Biochemist: A tryptophan stands out among the helices of this site, along with a phenylalanine, several isoleucines and a number of acidic residues. The target is an MbcA/ParS/Xre family antitoxin from Pseudomonas aeruginosa, and the binder is a nanobody.

Target sequence: MSDLKQIKIIHELIQILGLPSEASEALEFSLWLFGNNVDATLRWLQEPARGLGHKKPVDLLMTEEGRKQVILLINRIEYGVGL

Starting nanobody: QVQLVESGGGLVQAGGSLRLSCAASGRTDRILAVGWFRQAPGKEREIVGAIRTILGSTYYADSVRGRVTISRDYAQNTVYLQMNSLKPEDTAVYYCAASTRPLAELYLTESDIDYWGQGTQVTVSS

Backbone model:
């Protein structure tokens, strides 16, 4: 997938999910987590996550602190912090 | 596995300009940021700046702010460090570095780096 195509997908996700433009980095990392599978990414963003205290990633992306928490969760999923 | 190859180093007069290149090859699809680091004689290695590979946002260290620009050629998987108004204090070995880590801040530390280039010498003469 070209980088320009990824940028367009990120902007579309912002519009579909009603997110602030500041969520672009967290969305890039979310797509990266799922190998740019948009359907899997959208599902994950909208489902409560145990690693976020049963909050949805999409709801946390509305704030700076929530975006940091989502990025940290993506790190934990990919790089394997136990428990 | 990723290989990073720096080029463009050399000898330049103070006040001059130099452009360094970092060509990435191998499994580059997992790289999220590319940084430039430098190590002057007798000093610790320090970040010069970094770029997010997709969104293109940049970070520059205070010591070089306003004198350097990091950019990317998306077609060739190449990141550039353009250095202007060079000073003798900029003399160092410059390293390209890649991170596969989703980090909230572009201020990269050595622990954030998964792949290093071999380094290229930049020497600024008076």
């Amino acid at each position: 997938m070209s980088d320009l195509k990824q940028i367009k997908i990120i902007h579309e996700l912002i519009q579909i999910l009603g997110l602030p433009s500041e969520a672009s980095e967290a969305l890039e990392f979310s797509l990266w987590l799922f190998g740019n599978n948009v359907d899997a990414t959208l599902r994950w963003l909208q489902e409560p996550a145990r690693g976020l205290g049963h909050k949805k990633p999409v709801d946390l992306l509305m704030t700076e602190e929530g975006r940091k928490q989502v990025i940290l969760l993506i790190n934990r999923i990919e790089y394997g912090v136990g428990l | 596995q990723v290989q990073l190859v720096e080029s463009g180093g050399g000898l330049v007069q103070a006040g001059g300009s130099l452009r360094l290149s970092c060509a990435a090859s191998g499994r580059t699809d997992r790289i999220l940021a590319v940084g430039w680091f430098r190590q002057a004689p007798g000093k610790e290695r320090e970040i010069v700046g970094a770029i997010r590979t997709i969104l293109g946002s940049t970070y520059y260290a205070d010591s070089v702010r306003g004198r350097v620009t990091i950019s990317r050629d998306y077609a060739q998987n190449t990141v550039y460090l353009q250095m202007n108004s060079l000073k003798p204090e900029d003399t160092a070995v410059y390293y390209c570095a890649a991170s596969t880590r989703p980090l909230a801040e572009l201020y990269l530390t050595e622990s954030d780096i998964d792949y290093w280039g071999q380094g290229t010498q930049v020497t600024v003469s008076s």

Structural biologist: Every structure and binding effect here is a prediction, with no binder made or assayed. Numbering runs sequentially along each chain, without an antibody scheme. Each variant is compared with the parent, the best design so far. The starting nanobody has no reliably predicted binding mode.

Biochemist: What does Arg30Lys + Leu103Phe do, in the binder's CDR1 and CDR3?

Structural biologist: Computed binding goes down. Lysine keeps the positive charge and phenylalanine adds aromatic bulk, but neither design docks convincingly, so contacts cannot explain the loss.

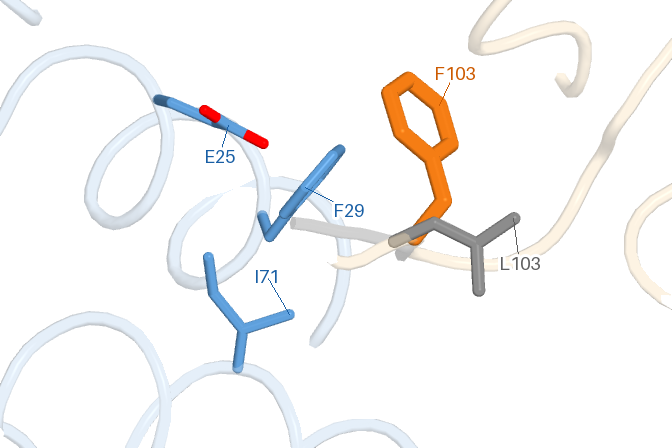
Leu103Phe near target Glu25, Phe29 and Ile71, with the old side chain gray, the new one orange and target residues blue. The close-ups each come from a single predicted structure, whose polar contacts are dashed; the discussion ignores those that don't recur across predictions.

Biochemist: And Arg52Gln + Leu103Asn, in CDR2 and CDR3?

Structural biologist: It underperforms in silico. Neutral amides replace a charge and a hydrophobic side chain, and the placement on the target remains uncertain.

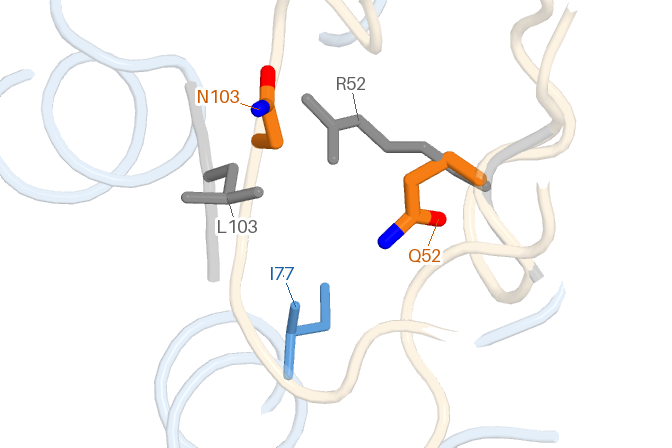
Arg52Gln + Leu103Asn near target Ile77, with the parent overlaid on the variant's pose.

Biochemist: What about Arg30Val + Leu32Ile, both in CDR1?

Structural biologist: The pair is predicted to weaken binding. The loop loses a charge and gains beta-branched side chains, with no trustworthy pose to show which matters.

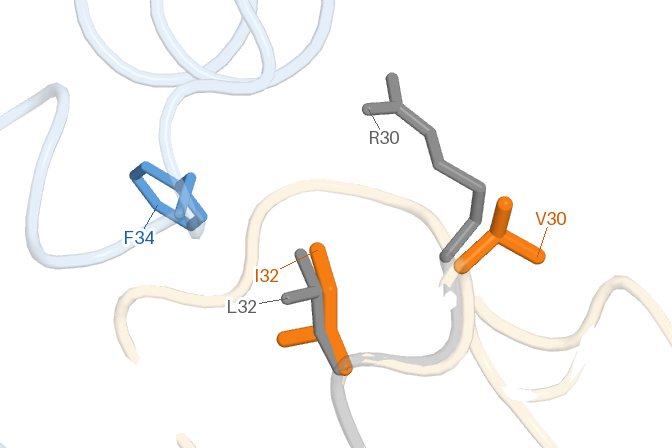
Arg30Val + Leu32Ile near target Phe34, with the parent overlaid on the variant's pose.

Biochemist: How does Leu32Ser + Thr100Pro fare, in CDR1 and CDR3?

Structural biologist: It lowers computed binding. Serine gives up hydrophobic surface, while proline removes a hydroxyl and constrains the backbone. There is still no dependable interface to interpret, and the starting design remains the parent.

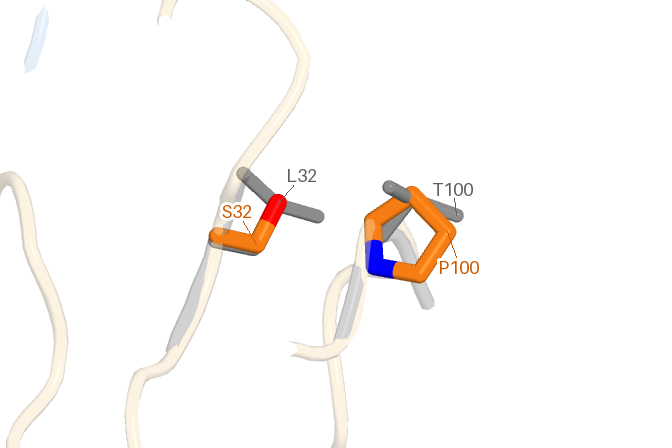
Leu32Ser + Thr100Pro, with the parent overlaid on the variant's pose and no target residue close enough to draw.

Biochemist: What happens with Leu55Met, in CDR2?

Structural biologist: Computed binding goes up sharply, and this variant becomes the parent. A well-defined pose appears, with Met55 resting against target Ile10, Ser24, Glu25 and Glu28. Methionine's flexible, unbranched chain may adapt well to this mixed surface, though the earlier uncertainty prevents a direct comparison with leucine.

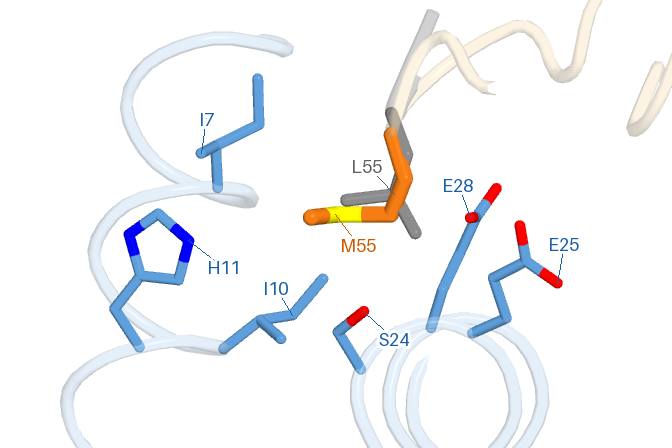
Leu55Met among target Ile7, Ile10, His11, Ser24, Glu25 and Glu28.

Biochemist: And Leu32Val + Ala104Gln, in CDR1 and CDR3?

Structural biologist: This variant underperforms badly in silico. In the parent, Leu32 lies against target Phe29 and Trp32, and Ala104 against target Ile71. The variant has no reliable pose. Valine may be too short to reach the rings, or glutamine too large for its spot; the pair cannot separate these possibilities.

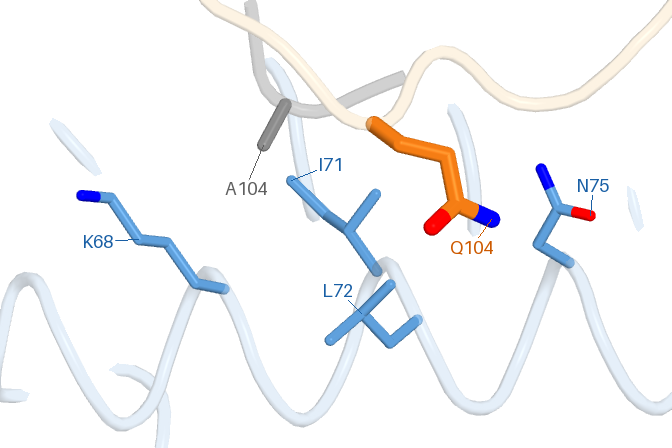
Ala104Gln near target Lys68, Ile71, Leu72 and Asn75, with the variant overlaid on the parent's pose.

Biochemist: What does Ile54Pro do in CDR2?

Structural biologist: It is predicted to weaken binding greatly. Ile54 sits against target Asp3, Gln6 and Glu28, whereas Pro54 meets target Phe34 and Gly35 in a different pose. Isoleucine probably covers the carbon portions of those polar side chains, and proline both shortens that reach and restricts the loop.

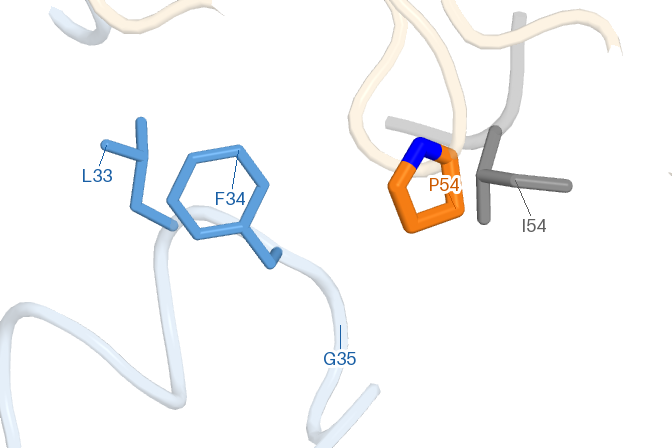
Ile54Pro near target Leu33, Phe34 and Gly35, with the parent overlaid on the variant's pose.

Biochemist: How about Arg52Leu, in the same loop?

Structural biologist: Computed binding falls steeply. Arg52 forms a salt bridge with target Glu25 and lies against both that residue and target Phe29. With leucine the nanobody docks differently, and position 52 only grazes target Ile77. The charge pairing likely helps hold the parent's orientation, and a hydrophobic side chain cannot supply it.

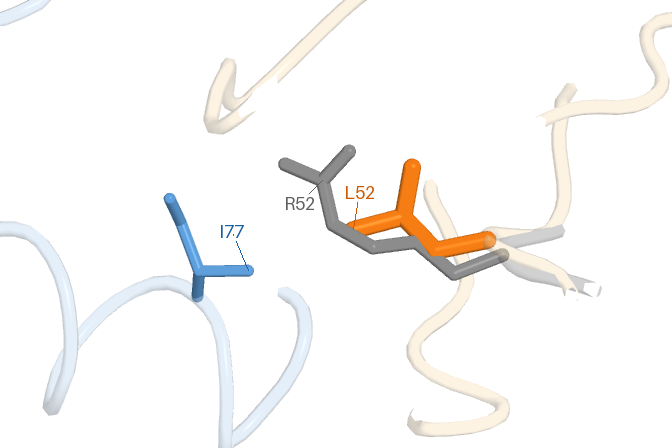
Arg52Leu near target Ile77, with the parent overlaid on the variant's pose.

Biochemist: What is the effect of Leu103Lys, in CDR3?

Structural biologist: It outperforms the parent in silico and is carried forward alongside Met55. Leu103 only brushes target Phe29, Ile71 and Asn75, and Lys103 brushes just Phe29 and Ile71. Elsewhere, Met55 loses contact with target Glu28, Ala104 loses target Ile71, and binder Glu105 loses its salt bridge to target Lys68. These contacts do not explain the gain, though such a marginal position may accommodate a charge easily.

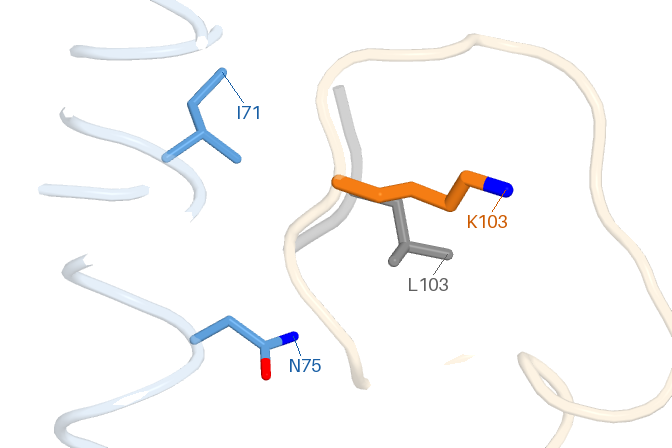
Leu103Lys beside target Ile71 and Asn75.

Biochemist: And Ser57Arg, in CDR2?

Structural biologist: Computed binding goes down a long way. Ser57 hydrogen-bonds to target Glu25, and with arginine no convincing pose remains. The charge looks complementary, but the much longer side chain may be hard to fit into the loop as it stands.

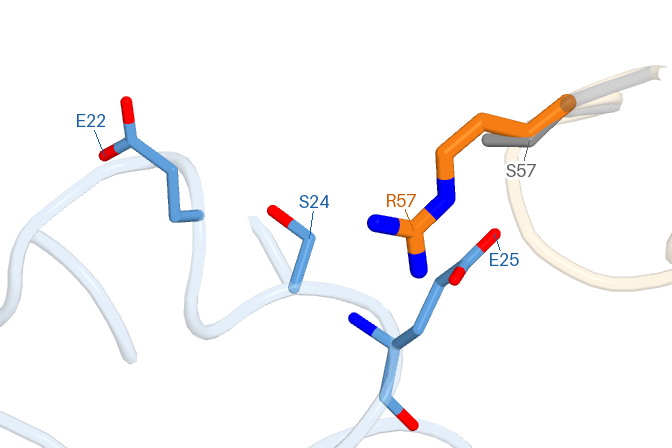
Ser57Arg near target Glu22, Ser24 and Glu25, with the variant overlaid on the parent's pose.

Biochemist: What about Ile54Phe + Ser57Leu, both in CDR2?

Structural biologist: Together they are predicted to weaken binding severely. The parent's Ile54 packing against target Asp3, Gln6 and Glu28 and its Ser57 hydrogen bond give way to an uncertain placement. The ring may be too bulky, and leucine cannot hydrogen-bond to target Glu25 through its side chain. Either could be responsible.

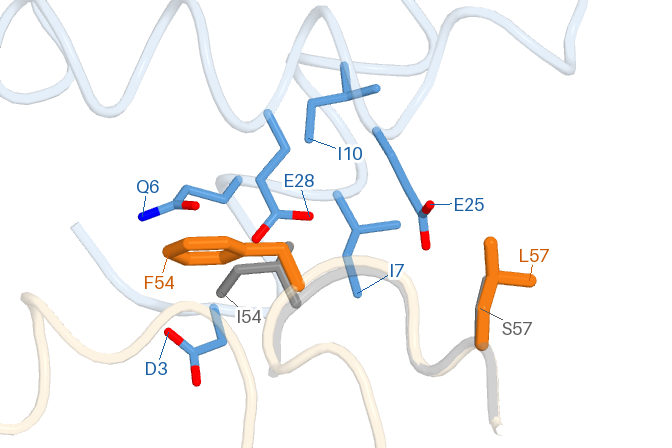
Ile54Phe + Ser57Leu near target Asp3, Gln6, Glu25 and Glu28, with the variant overlaid on the parent's pose.

Biochemist: How does Ser57Asn + Pro102Asp do, in CDR2 and CDR3?

Structural biologist: It underperforms by a wide margin in silico. Pro102 nestles among target Phe29, Trp32, Ile74 and Asn75, with a backbone hydrogen bond to Asn75, and the variant cannot be placed reliably. A carboxylate probably suits that largely hydrophobic patch poorly, but asparagine could also disturb the Ser57 bond to target Glu25.

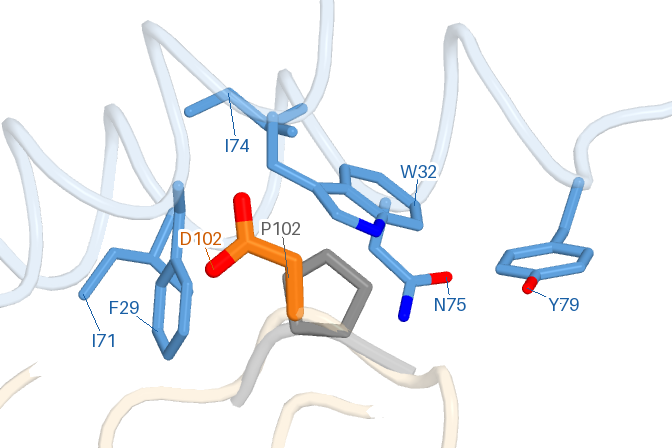
Pro102Asp among target Phe29, Trp32, Ile74 and Asn75, with the variant overlaid on the parent's pose.

Biochemist: And Leu32Phe, in CDR1?

Structural biologist: The result is a large drop in computed binding. Binder Leu32 fits against target Phe29 and Trp32, but phenylalanine leaves the pose unresolved. Aromatic neighbors do not guarantee room for another ring. Since the variants carrying isoleucine, serine or valine here also lose, albeit with other mutations, leucine's particular shape seems to matter.

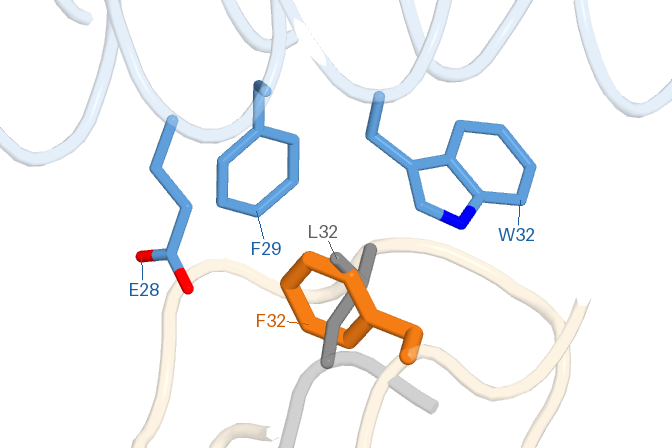
Leu32Phe beside target Glu28, Phe29 and Trp32.

Biochemist: What does Met55Leu + Ser57Arg do in CDR2?

Structural biologist: It is predicted to strengthen binding, and it becomes the parent. Arg57 packs against target Glu25 and forms a salt bridge in place of serine's hydrogen bond. Leu55 keeps methionine's contacts with target Ser24 and Glu25 but not Ile10, and Arg52 loses contact with target Phe29.

The same arginine sharply lowers computed binding beside Met55, so its effect depends on its neighbor. Perhaps leucine leaves it room to reach the glutamate. Methionine, for all its earlier benefit, is evidently not required for a well-defined pose.

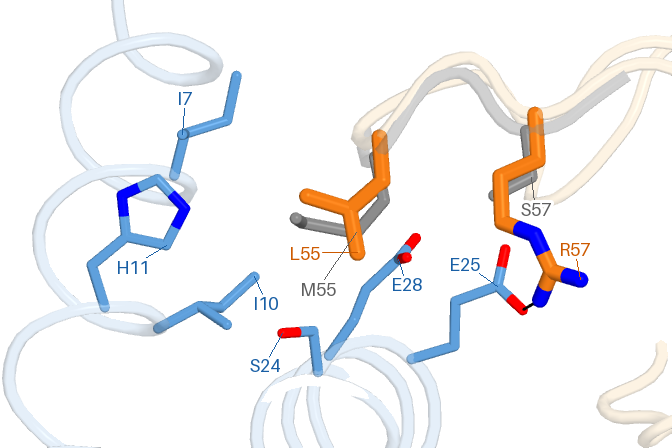
Met55Leu + Ser57Arg near target Ile10, Ser24, Glu25 and Glu28.

Biochemist: What about Arg52Lys + Arg57Gly, again in CDR2?

Structural biologist: Computed binding goes down drastically. Both arginines pack against target Glu25 and form salt bridges with it, and the variant has no dependable pose. Glycine removes a side chain altogether, while lysine keeps the charge but lacks arginine's broad hydrogen-bonding head. Whether lysine alone would be tolerated remains open.

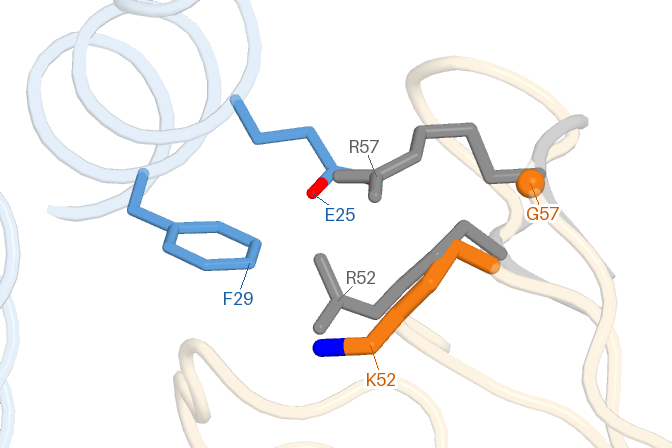
Arg52Lys + Arg57Gly near target Glu25 and Phe29, with the variant overlaid on the parent's pose.

Biochemist: And Pro102Ala + Leu106Ile, both in CDR3?

Structural biologist: The variant underperforms in silico. Ala102 keeps proline's backbone hydrogen bond to target Asn75 and its contact with target Phe29, but loses target Trp32 and Ile74. Leu106 only skims target Glu25, and Ile106 has no consistent contact. Elsewhere, Arg52 regains target Phe29 and Leu55 reaches target Ile10, while Arg57 stops packing on target Glu25 and Arg101 on target Tyr79. Losing proline's ring is a plausible cause, although the pair does not isolate it.

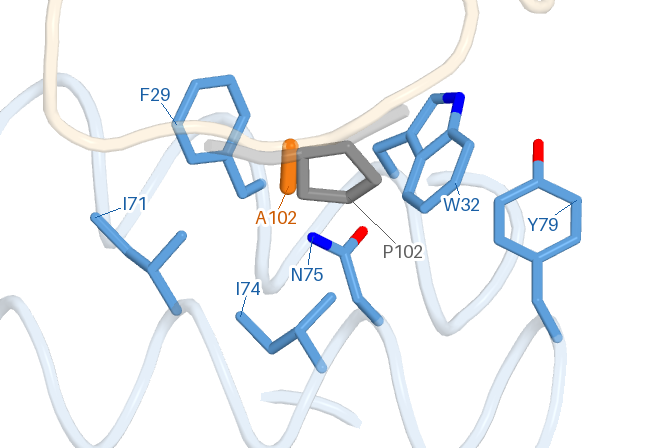
Pro102Ala among target Phe29, Trp32, Ile74, Asn75 and Tyr79.

Biochemist: Which design comes out best overall?

Structural biologist: The one carrying Ser57Arg + Leu103Lys, with position 55 back at its original leucine. It far outperforms the start in silico and has a confidently predicted interface.

Final nanobody: QVQLVESGGGLVQAGGSLRLSCAASGRTDRILAVGWFRQAPGKEREIVGAIRTILGRTYYADSVRGRVTISRDYAQNTVYLQMNSLKPEDTAVYYCAASTRPKAELYLTESDIDYWGQGTQVTVSS

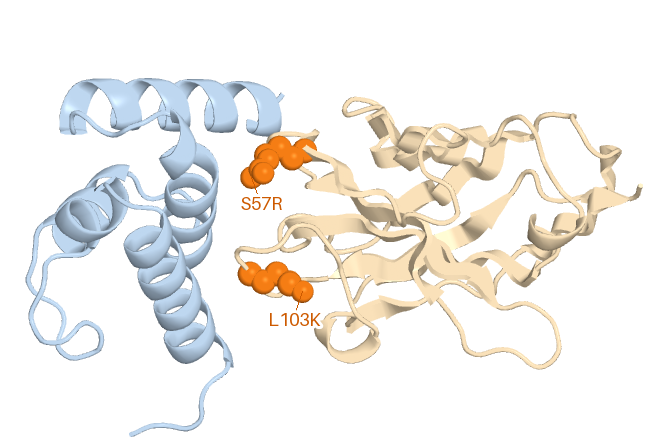
The whole final complex, with the target pale blue, the binder pale orange and side chains that differ from the start as orange spheres.

Biochemist: So what does this target want from a binder?

Structural biologist: The predictions favor compact hydrophobic side chains against target Phe29 and Trp32, supplied by binder Leu32 and Pro102. The proline also covers target Ile74 and hydrogen-bonds through its backbone to target Asn75. At target Glu25 they favor positive charge from Arg52 and Arg57, the latter with Leu55 beside it. Ile54 provides aliphatic packing against target Asp3, Gln6, Ile7 and Glu28.

Other modelled contacts are present, though no single mutation probes them. Binder Arg30 packs against and hydrogen-bonds to target Trp32 and forms a salt bridge with target Glu78. Thr100 hydrogen-bonds to target Tyr79, and Arg101 lies against it. From the framework, Arg72 pairs with target Asp3 and Tyr74 rests on it. Lys103 is favored without any clear contact to explain why.

The predictions argue against phenylalanine at binder position 32, leucine at 52, proline at 54 and Arg57 combined with Met55. Less directly, they discourage replacing Pro102. Around target Glu25, they favor choosing neighboring side chains together, since a complementary charge seems to help only when the loop can accommodate it.